Designing a minibinder against a bacterial tRNA methyltransferase

The target was a bacterial tRNA (adenine(22)-N(1))-methyltransferase, possibly one domain of it, and the starting design was a helical minibinder of 75 residues.

Target sequence: MKNVQLSDRLRAVSSLASSGSRIADVGCDHGYIPIYLYLEGRIPGAIAMDVNRGPLLRAEQHIREYGLGKYIETRLSDGVKALAPGEADTVIIAGMGGPLMEKILTEGRSVLESVSELILQPQSEIGAFRHYLLEHGYRITAEDMVFEEGKYYPMMKVLHGEQSYEDETEYLFGRGLLDSRNPVLEQFLLKEQSSVEKIMGHLKKTDTKAGRERLSELEQELCYIKKALARF

Starting design: QLRFASAKELLDAILILRDEVRDDPEFAQEAANFADGVSERFGSFSSRDGRFSDDPGVRAYIRAFERIVERYRRR

Computed backbone of the complex, before any changes:
């Protein structure tokens, strides 16, 4: 049986999901995550959700092509608004910016109380997103990171509960990634250190207000990067 | 054609050029003006989802910056 080919990013997201879980995949795009997980024998079924009909139609077509229509349903939904309590054990949200993801979690608070785990892959404002999670009754229990097509993609498994971090570096870079000494995070930090130091080298003799302000910001960024690297 | 993921990346490129041309007052002033403009026009833009260089106003600004770079390199 031919399975779908997931990108490295989506494979890492999929790997975080608990086996046996009923999945709701929010922003399902082509529907490949649910199809992949079902064909691997990891899940009994799924709801592939999207706010747009185009992506949902593509997901529906792919589900039918694999003969999985009895196990994987498509559903038009703005975030999780069309999800009923108790329908899903795991909610997956991947490939969205942090602010949009925060909005989905906030608006879906009631139904998400019945969900055992969230698998989240925010693509912007990730430090702020970790702040949001820990401030809103979530805890991050596992993290992973992938480098693909020139970009770094952190992702996380999230459960209900209380958690706090001691240090802004943990929000910026992920306590789970730091504690495991994740090699992709280390690669990212070394690349960022080199880039920041190069830019600072250009700006150290600046005679402009904009240059001095940016240099101050870069000095703070470098401080956080070095503190993170000290944990490797 | 230059592309930038954020206002901060664009600002860094402009400030690097400013440093490189600091002994040429005309180009140095042009670059300084461009750096100030990024902060004023696009400072909050970096909080948006990932499409900085696709914004028409940003594209126009980048094209103006490219023309400064091109003129400097022809010298």
């Amino acid at each position: 049986m031919k399975n779908v080919q997931l990108s490295d990013r989506l494979r890492a997201v999929s790997s975080l999901a608990s086996s046996g879980s009923r999945i709701a995949d929010v922003g399902c795009d082509h529907g490949y995550i649910p199809i992949y997980l079902y064909l691997e024998g990891r899940i009994p079924g799924a709801i592939a959700m999207d706010v747009n009909r185009g992506p949902l139609l593509r997901a529906e077509q792919h589900i039918r092509e694999y003969g999985l229509g009895k196990y994987i349903e498509t559903r038009l939904s703005d975030g999780v608004k069309a999800l009923a309590p108790g329908e899903a054990d795991t909610v997956i949200i991947a490939g969205m910016g942090g602010p949009l993801m925060e909005k989905i979690l906030t608006e879906g608070r009631s139904v998400l109380e019945s969900v055992s785990e969230l698998i989240l892959q925010p693509q912007s404002e990730i430090g702020a997103f970790r702040h949001y999670l820990l401030e809103h009754g979530y805890r991050i229990t596992a993290e992973d990171m992938v480098f693909e097509e020139g970009k770094y993609y952190p992702m996380m498994k999230v459960l209900h509960g209380e958690q706090s971090y001691e240090d802004e570096t943990e929000y910026l870079f992920g306590r789970g990634l730091l504690d495991s000494r994740n090699p992709v995070l280390e690669q990212f930090l070394l690349k960022e250190q080199s880039s920041v130091e190069k830019i600072m080298g250009h700006l150290k003799k600046t005679d402009t207000k904009a240059g001095r302000e940016r240099l101050s910001e870069l000095e703070q960024e470098l401080c956080y990067i070095k503190k993170a690297l000290a944990r490797f | 054609q230059l592309r930038f993921a954020s206002a901060k990346e664009l600002l860094d490129a402009i400030l690097i050029l400013r440093d490189e041309v600091r002994d040429d007052p005309e180009f140095a002033q042009e670059a300084a003006n461009f750096a100030d403009g990024v902060s004023e026009r696009f400072g909050s833009f970096s909080s948006r989802d990932g499409r900085f260089s696709d914004d028409p106003g940003v594209r126009a600004y980048i094209r103006a910056f490219e023309r400064i770079v091109e003129r400097y390199r022809r010298r």

The binder initially lay with its first helix against the target. Its Lys8, Leu11 and Asp12 packed against the target's Arg214, with Lys8 bringing a like charge close and Asp12 forming a salt bridge. Asp12 also touched the target's Ile199, while Leu15 rested on the target's Leu203, Gly211 and Arg214. Further along, the binder's Ile16 and Asp19 met the target's His202, and its Arg18 paired with the target's Asp207.

All structures and outcomes here were computed, and none was measured in an experiment. Each round edited the parent, the best design up to that point, and was compared with it.

Round 1. The binder's Arg18 to Glu and Gly37 to Glu raised computed binding. Position 18, in helix 1, traded its salt bridge with the target's Asp207 for a hydrogen bond to Thr206. Glu37, in helix 2, made no lasting contact. Elsewhere, the binder's Lys8 gained a salt bridge to the target's Glu217, Arg22 packed against the target's Lys205, and Asp36 hydrogen-bonded to the backbone of the target's Ala210. Neither edit could be credited alone, and both entered the parent.

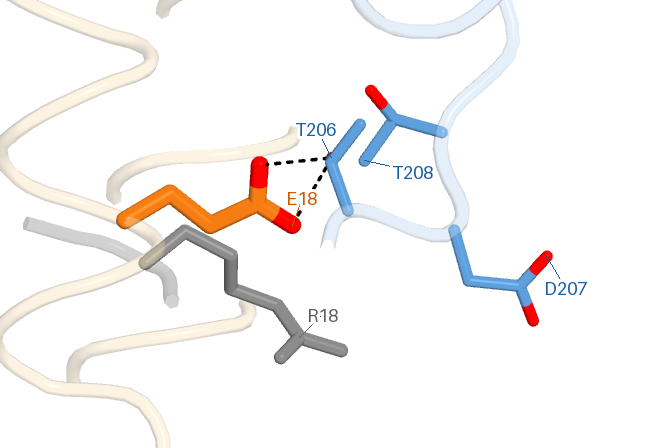
Arg18 to Glu beside the target's Thr206, Asp207 and Thr208, with the old side chain gray, the new one orange and target residues blue. These views use one predicted model apiece and draw its polar contacts as dashes; some don't hold up in repeat predictions, and the text doesn't count them.

Round 2. With Lys8 to Arg and Leu15 to Asp, both in helix 1, the modelled interface deteriorated sharply, and the parent stayed. No reliable pose emerged. Arg kept the charge at position 8, whereas Asp put a carboxylate where Leu15 had covered the target's Leu203 and Gly211. Burying that charge was a plausible cost, though it was not tested alone.

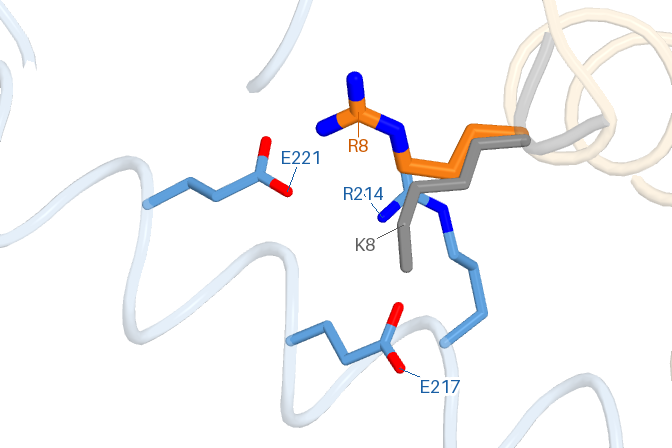
Lys8 to Arg, laid onto the parent's pose, near the target's Arg214, Glu217 and Glu221.

Round 3. Lys8 to Asn and Gly50 to Ile were expected to reduce affinity and were dropped. The binder could not be placed with confidence. Asn could not retain the salt bridge to the target's Glu217. Gly50 had no stable target contact, but a branched side chain may have strained its loop.

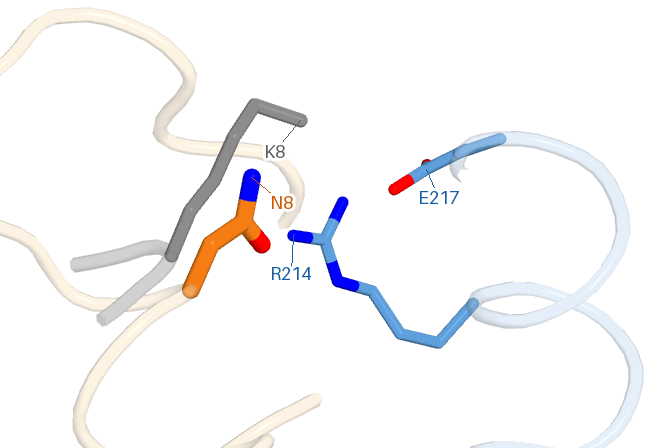
Lys8 to Asn with the target's Arg214 and Glu217.

Round 4. Computed binding fell steeply after Leu15 to Gly, Arg22 to Trp and Arg48 to Leu, so none was kept. The pose became uncertain. Gly removed the side chain lying on the target's Leu203, Gly211 and Arg214, and it tends to loosen helices. The two loop edits also replaced arginines, one against the target's Lys205 and one grazing its Gly97, Pro99 and Ser124.

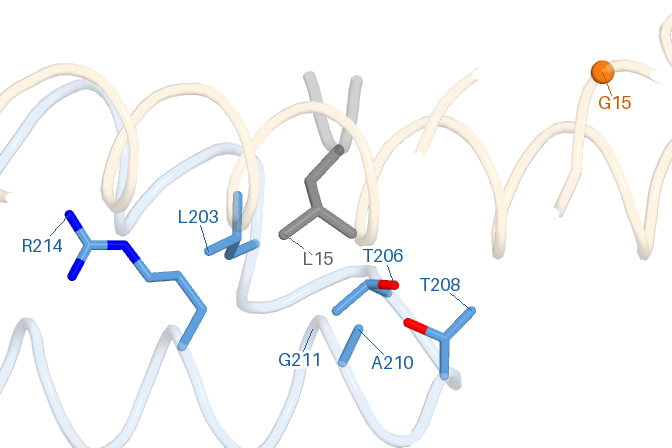
Leu15 to Gly, placed on the parent's pose, among the target's Leu203, Thr206, Thr208, Ala210, Gly211 and Arg214.

Round 5. Ile16 to Leu, Ala35 to Leu and Ser46 to Ala made the modelled interface much worse and were discarded. No trustworthy pose remained to show why. Ile16 had packed against the target's His202, while the loop residue Ser46 had no steady partner. Ala35, in helix 2, had just brushed the target's Ala210, so a larger residue there may have crowded the interface.

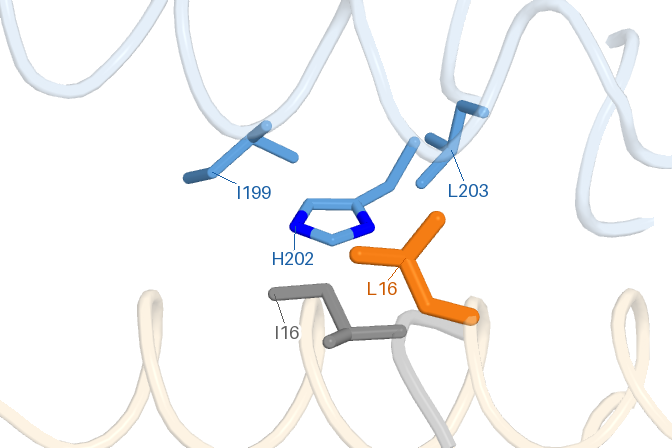
Ile16 to Leu, overlaid on the parent's pose, with the target's Ile199, His202 and Leu203.

Round 6. Asp12 to Ser and Glu18 to Met lowered computed binding, leaving the parent in place. The binder's position was unresolved. Ser lacked the charge that had paired Asp12 with the target's Arg214, and Met was a poor substitute for Glu as a hydrogen-bond partner of the target's Thr206. Either loss could have contributed.

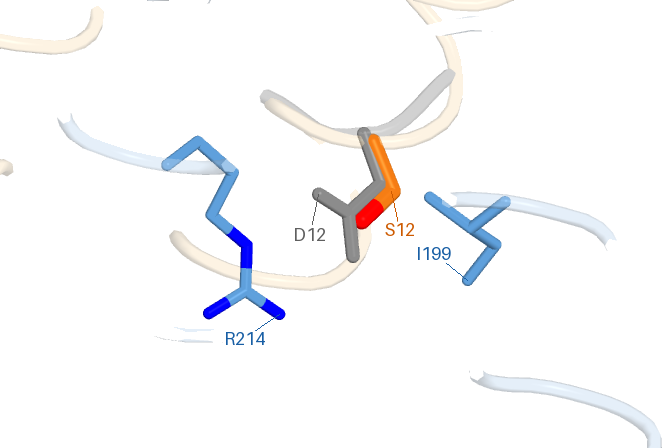
Asp12 to Ser, set on the parent's pose, beside the target's Ile199 and Arg214.

Round 7. Glu18 to Leu and Asp19 to Ser left predicted affinity essentially unchanged, and the parent was retained. Leu18 packed against the target's Thr206 instead of hydrogen-bonding to it, and the binder's Arg22 now touched that threonine too. Ser19 preserved the hydrogen bond to the target's His202 and the packing on His202 and Lys205. Threonine offers a methyl group as well as a hydroxyl, which may explain why a nonpolar neighbor was tolerated.

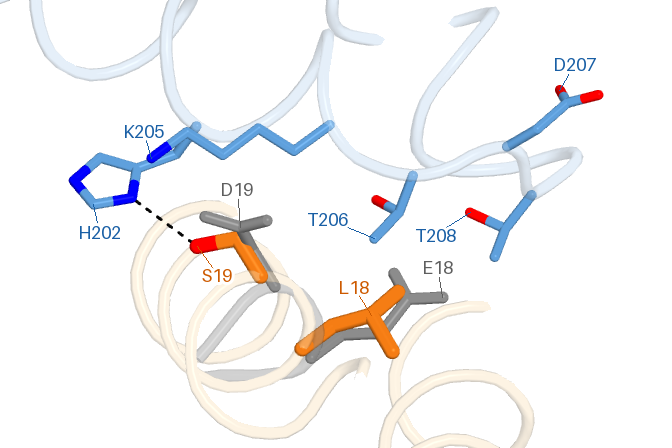
Glu18 to Leu and Asp19 to Ser with the target's His202, Lys205, Thr206, Asp207 and Thr208.

Round 8. Leu11 to Asn and Ser46 to Tyr were predicted to weaken binding greatly and were not adopted. The complex had no dependable pose. Leu11 had only skimmed the target's Ala210 and Arg214, but Asn is polar and less suited to a helix, so it may have disturbed the binder itself. Tyr added a bulky ring to a loop position without steady contacts.

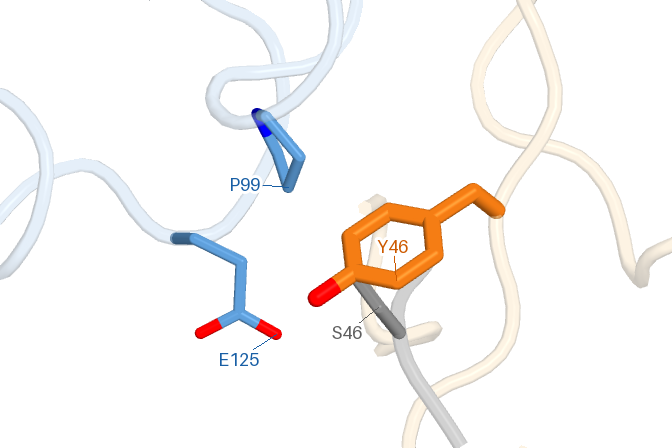
Ser46 to Tyr, laid onto the parent's pose, near the target's Pro99 and Glu125.

Round 9. Phe27 to Leu and Ser47 to Arg made no appreciable difference to the modelled interface, so the parent stood. Position 27, in helix 2, had no regular target contact with either side chain. Ser47 had grazed the target's Glu125, but Arg47 found no lasting partner despite its complementary charge.

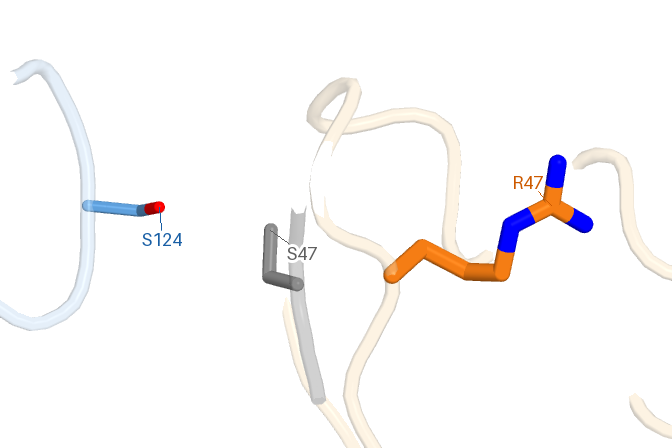
Ser47 to Arg near the target's Ser124.

Round 10. Ile16 to Val and Asp19 to Ser sent computed binding far down and were rejected. No pose was convincing. Both edits shortened side chains that met the target's His202. Since Ser19 had been tolerated in round 7, trimming both neighbors together may have left too little support against that histidine.

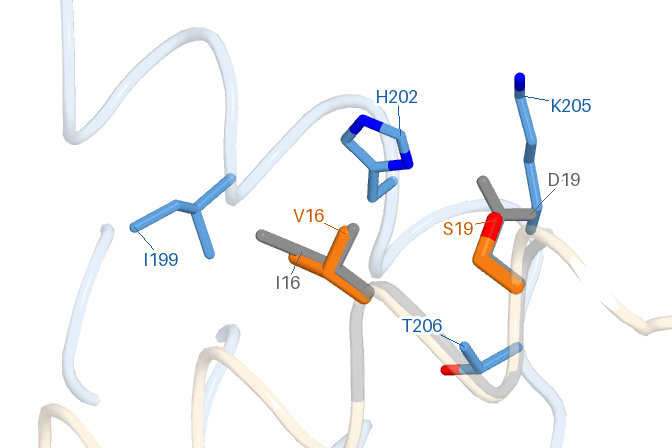
Ile16 to Val and Asp19 to Ser with the target's Ile199, His202, Lys205 and Thr206.

Round 11. The modelled interface deteriorated badly with Asp12 to Arg, Arg22 to Gln and Ser47 to Met, and the parent was kept. The binder had no secure placement. Arg12 put a positive charge where Asp had paired with the target's Arg214, making repulsion a likely contributor. The loop edits also altered residues touching the target's Lys205 and Glu125.

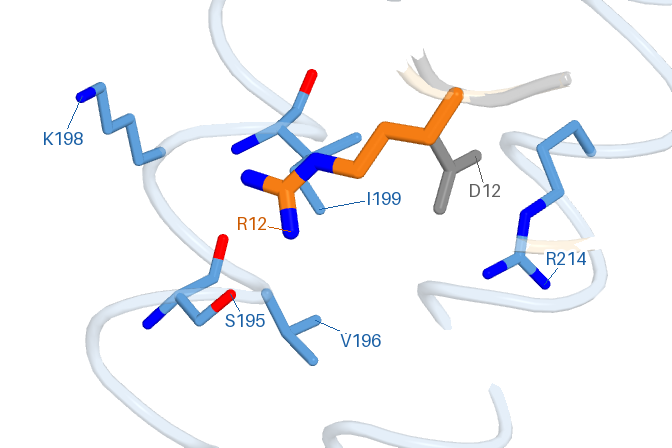
Asp12 to Arg, placed on the parent's pose, with the target's Ser195, Val196, Lys198, Ile199 and Arg214.

Round 12. Arg22 to Asn and Arg48 to Glu were expected to reduce affinity and were set aside. The shorter Asn22 no longer reached the target's Lys205. Glu48 still brushed the target's Gly97 but lost the light contacts with Pro99 and Ser124. Reduced reach in both loops may have accounted for the decline.

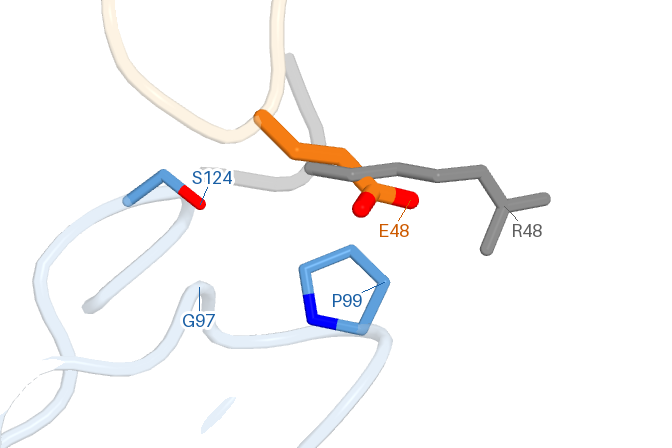
Arg48 to Glu beside the target's Gly97, Pro99 and Ser124.

Round 13. Glu18 to Leu and Phe65 to Tyr raised computed binding substantially, and both entered the parent. Leu18 again packed against the target's Thr206, while the binder's Arg22 left the target's Lys205. Position 65, in helix 3, had no steady target contact before or after. The contacts did not explain so large a gain. Given round 7, Tyr65 may have helped through the binder's fold, or Leu18 may have worked better with Asp19 retained.

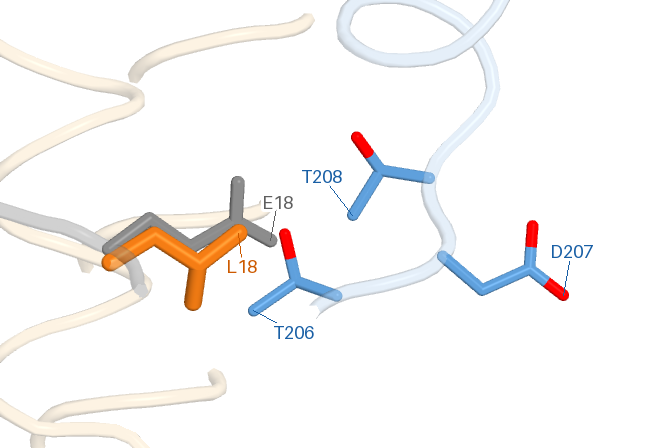
Glu18 to Leu with the target's Thr206, Asp207 and Thr208.

Round 14. Ser46 to Arg and Asp49 to Val were predicted to cut affinity sharply and were dropped. Neither loop position held a stable target contact before or after. However, the binder's Lys8 lost its salt bridge to the target's Glu217, and its Arg22 approached the like charge of the target's Lys205. These distant changes suggested a shift in how the binder sat.

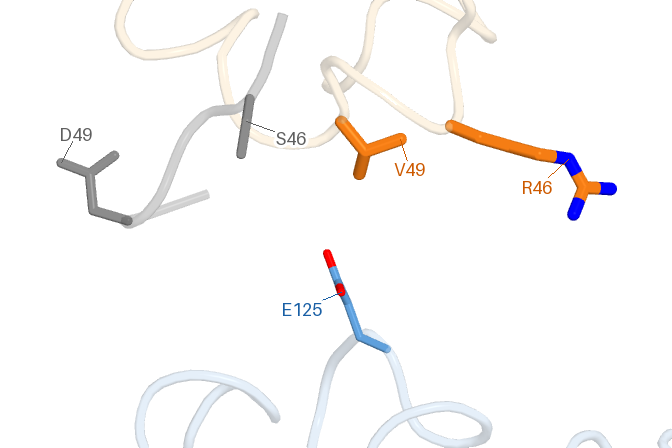
Ser46 to Arg and Asp49 to Val near the target's Glu125, with the old binder laid onto the new pose.

Round 15. With Lys8 to Asn, Ile16 to Val and Ser46 to Arg, the modelled interface improved, and this design became the parent. Asn8 still packed against the target's Arg214, shedding both the like-charge clash and the salt bridge to Glu217. Val16 touched the target's Ile199 as well as His202. Arg46 packed against the target's Pro99 and Glu125 and formed a salt bridge with the latter. The binder's Arg48 gained a backbone-to-backbone hydrogen bond with the target's Leu100, though it neared the positive Lys103. Each edit had appeared in an earlier losing design, so its value apparently depended on its company.

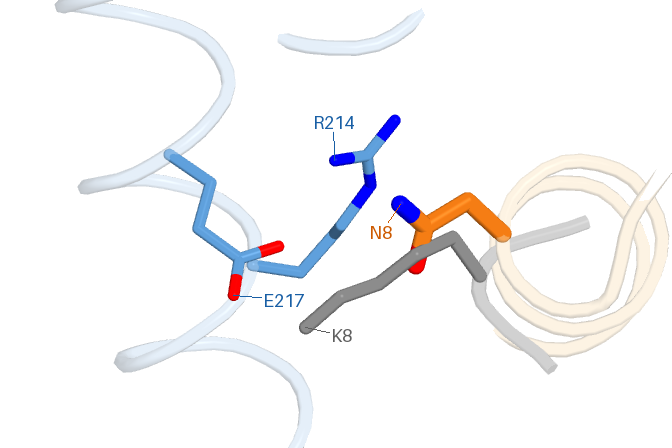
Lys8 to Asn beside the target's Arg214 and Glu217.

Round 16. Arg46 to Ala and Asp49 to Ser brought a large fall in computed binding and were not kept. The pose was again in doubt. Ala could neither pair with the target's Glu125 nor match the reach of Arg toward Pro99. Asp49 had only brushed the target's Gly97, but may have helped shape the loop.

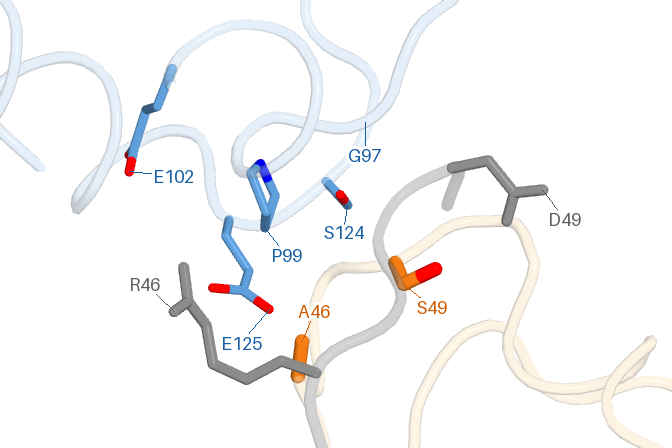
Arg46 to Ala and Asp49 to Ser, overlaid on the parent's pose, with the target's Gly97, Pro99, Glu102, Ser124 and Glu125.

Round 17. Asp19 to Ser and Asp49 to Val were expected to reduce affinity greatly, so the parent remained. Ser19 kept its hydrogen bond to the target's His202 but lost Lys205, which the binder's Arg22 now touched. Val49 grazed the target's Ser124 and Glu125 instead of Gly97. The binder's Arg46 abandoned the target's Pro99 and Glu125 for a salt bridge with Glu217, and Arg48 lost its backbone bond to the target's Leu100. This rearrangement fitted a structural role for Asp49, without isolating it.

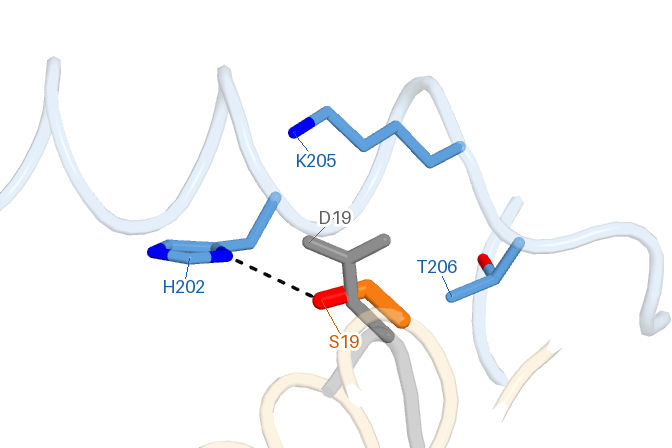
Asp19 to Ser with the target's His202, Lys205 and Thr206.

Round 18. After Ser47 to Lys and Arg59 to Gln, the modelled interface deteriorated severely, and both were discarded. Ser47 had lightly touched the target's Pro99, Ser124 and Glu125, whereas Lys47 brushed only Glu125. Position 59, in helix 3, made no steady target contact either way. The binder's Arg46 lost the target's Pro99, and Arg48 left the target's Leu100 and Lys103, suggesting that the loop had been displaced.

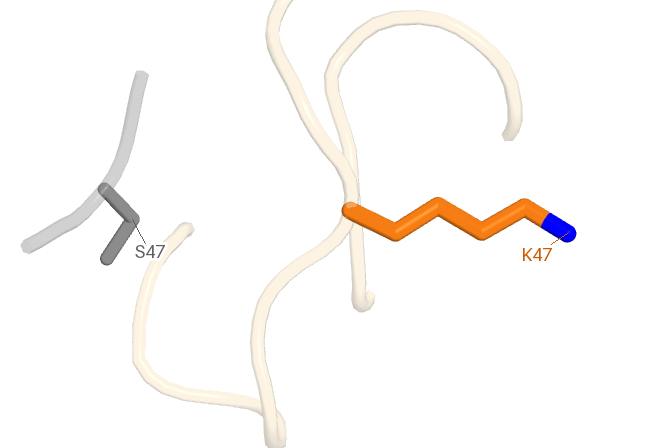
Ser47 to Lys, with the old binder laid onto the new pose and no target residue close enough to be drawn.

The best design was that of round 15, with a confidently modelled interface and far better computed binding than the start. It carried Lys8 to Asn, Ile16 to Val, Arg18 to Leu, Gly37 to Glu, Ser46 to Arg and Phe65 to Tyr.

Final design: QLRFASANELLDAILVLLDEVRDDPEFAQEAANFADEVSERFGSFRSRDGRFSDDPGVRAYIRAYERIVERYRRR

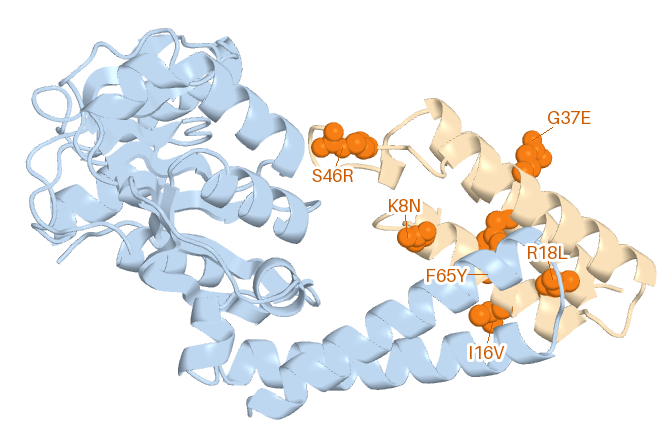
The whole final complex, with the target pale blue, the binder pale orange and side chains that differ from the start as orange spheres.

The predictions favored a binder that held two patches, although no edit was tested alone. On helix 1, they favored an acid at position 12 and leucines at 11 and 15 around the target's Arg214, with Leu15 also covering the target's Leu203 and Gly211. A small branched hydrophobe at 16 suited the target's Ile199 and His202, alongside Asp19 hydrogen-bonding to that histidine. Leu18 suited the target's Thr206, and neutral Asn8 was accommodated beside its Arg214. Tyr65, away from the target, accompanied the largest gain.

At the second patch, the predictions favored Arg46 against the target's Pro99 and Glu125, in a loop that kept Ser47, Arg48 and Asp49 and met the backbone of the target's Leu100. They disfavored designs that removed or reversed the charge at 12, put Asp or Gly at 15 or Asn at 11, shortened 16 and 19 together, or replaced Arg22, Arg48 or Asp49.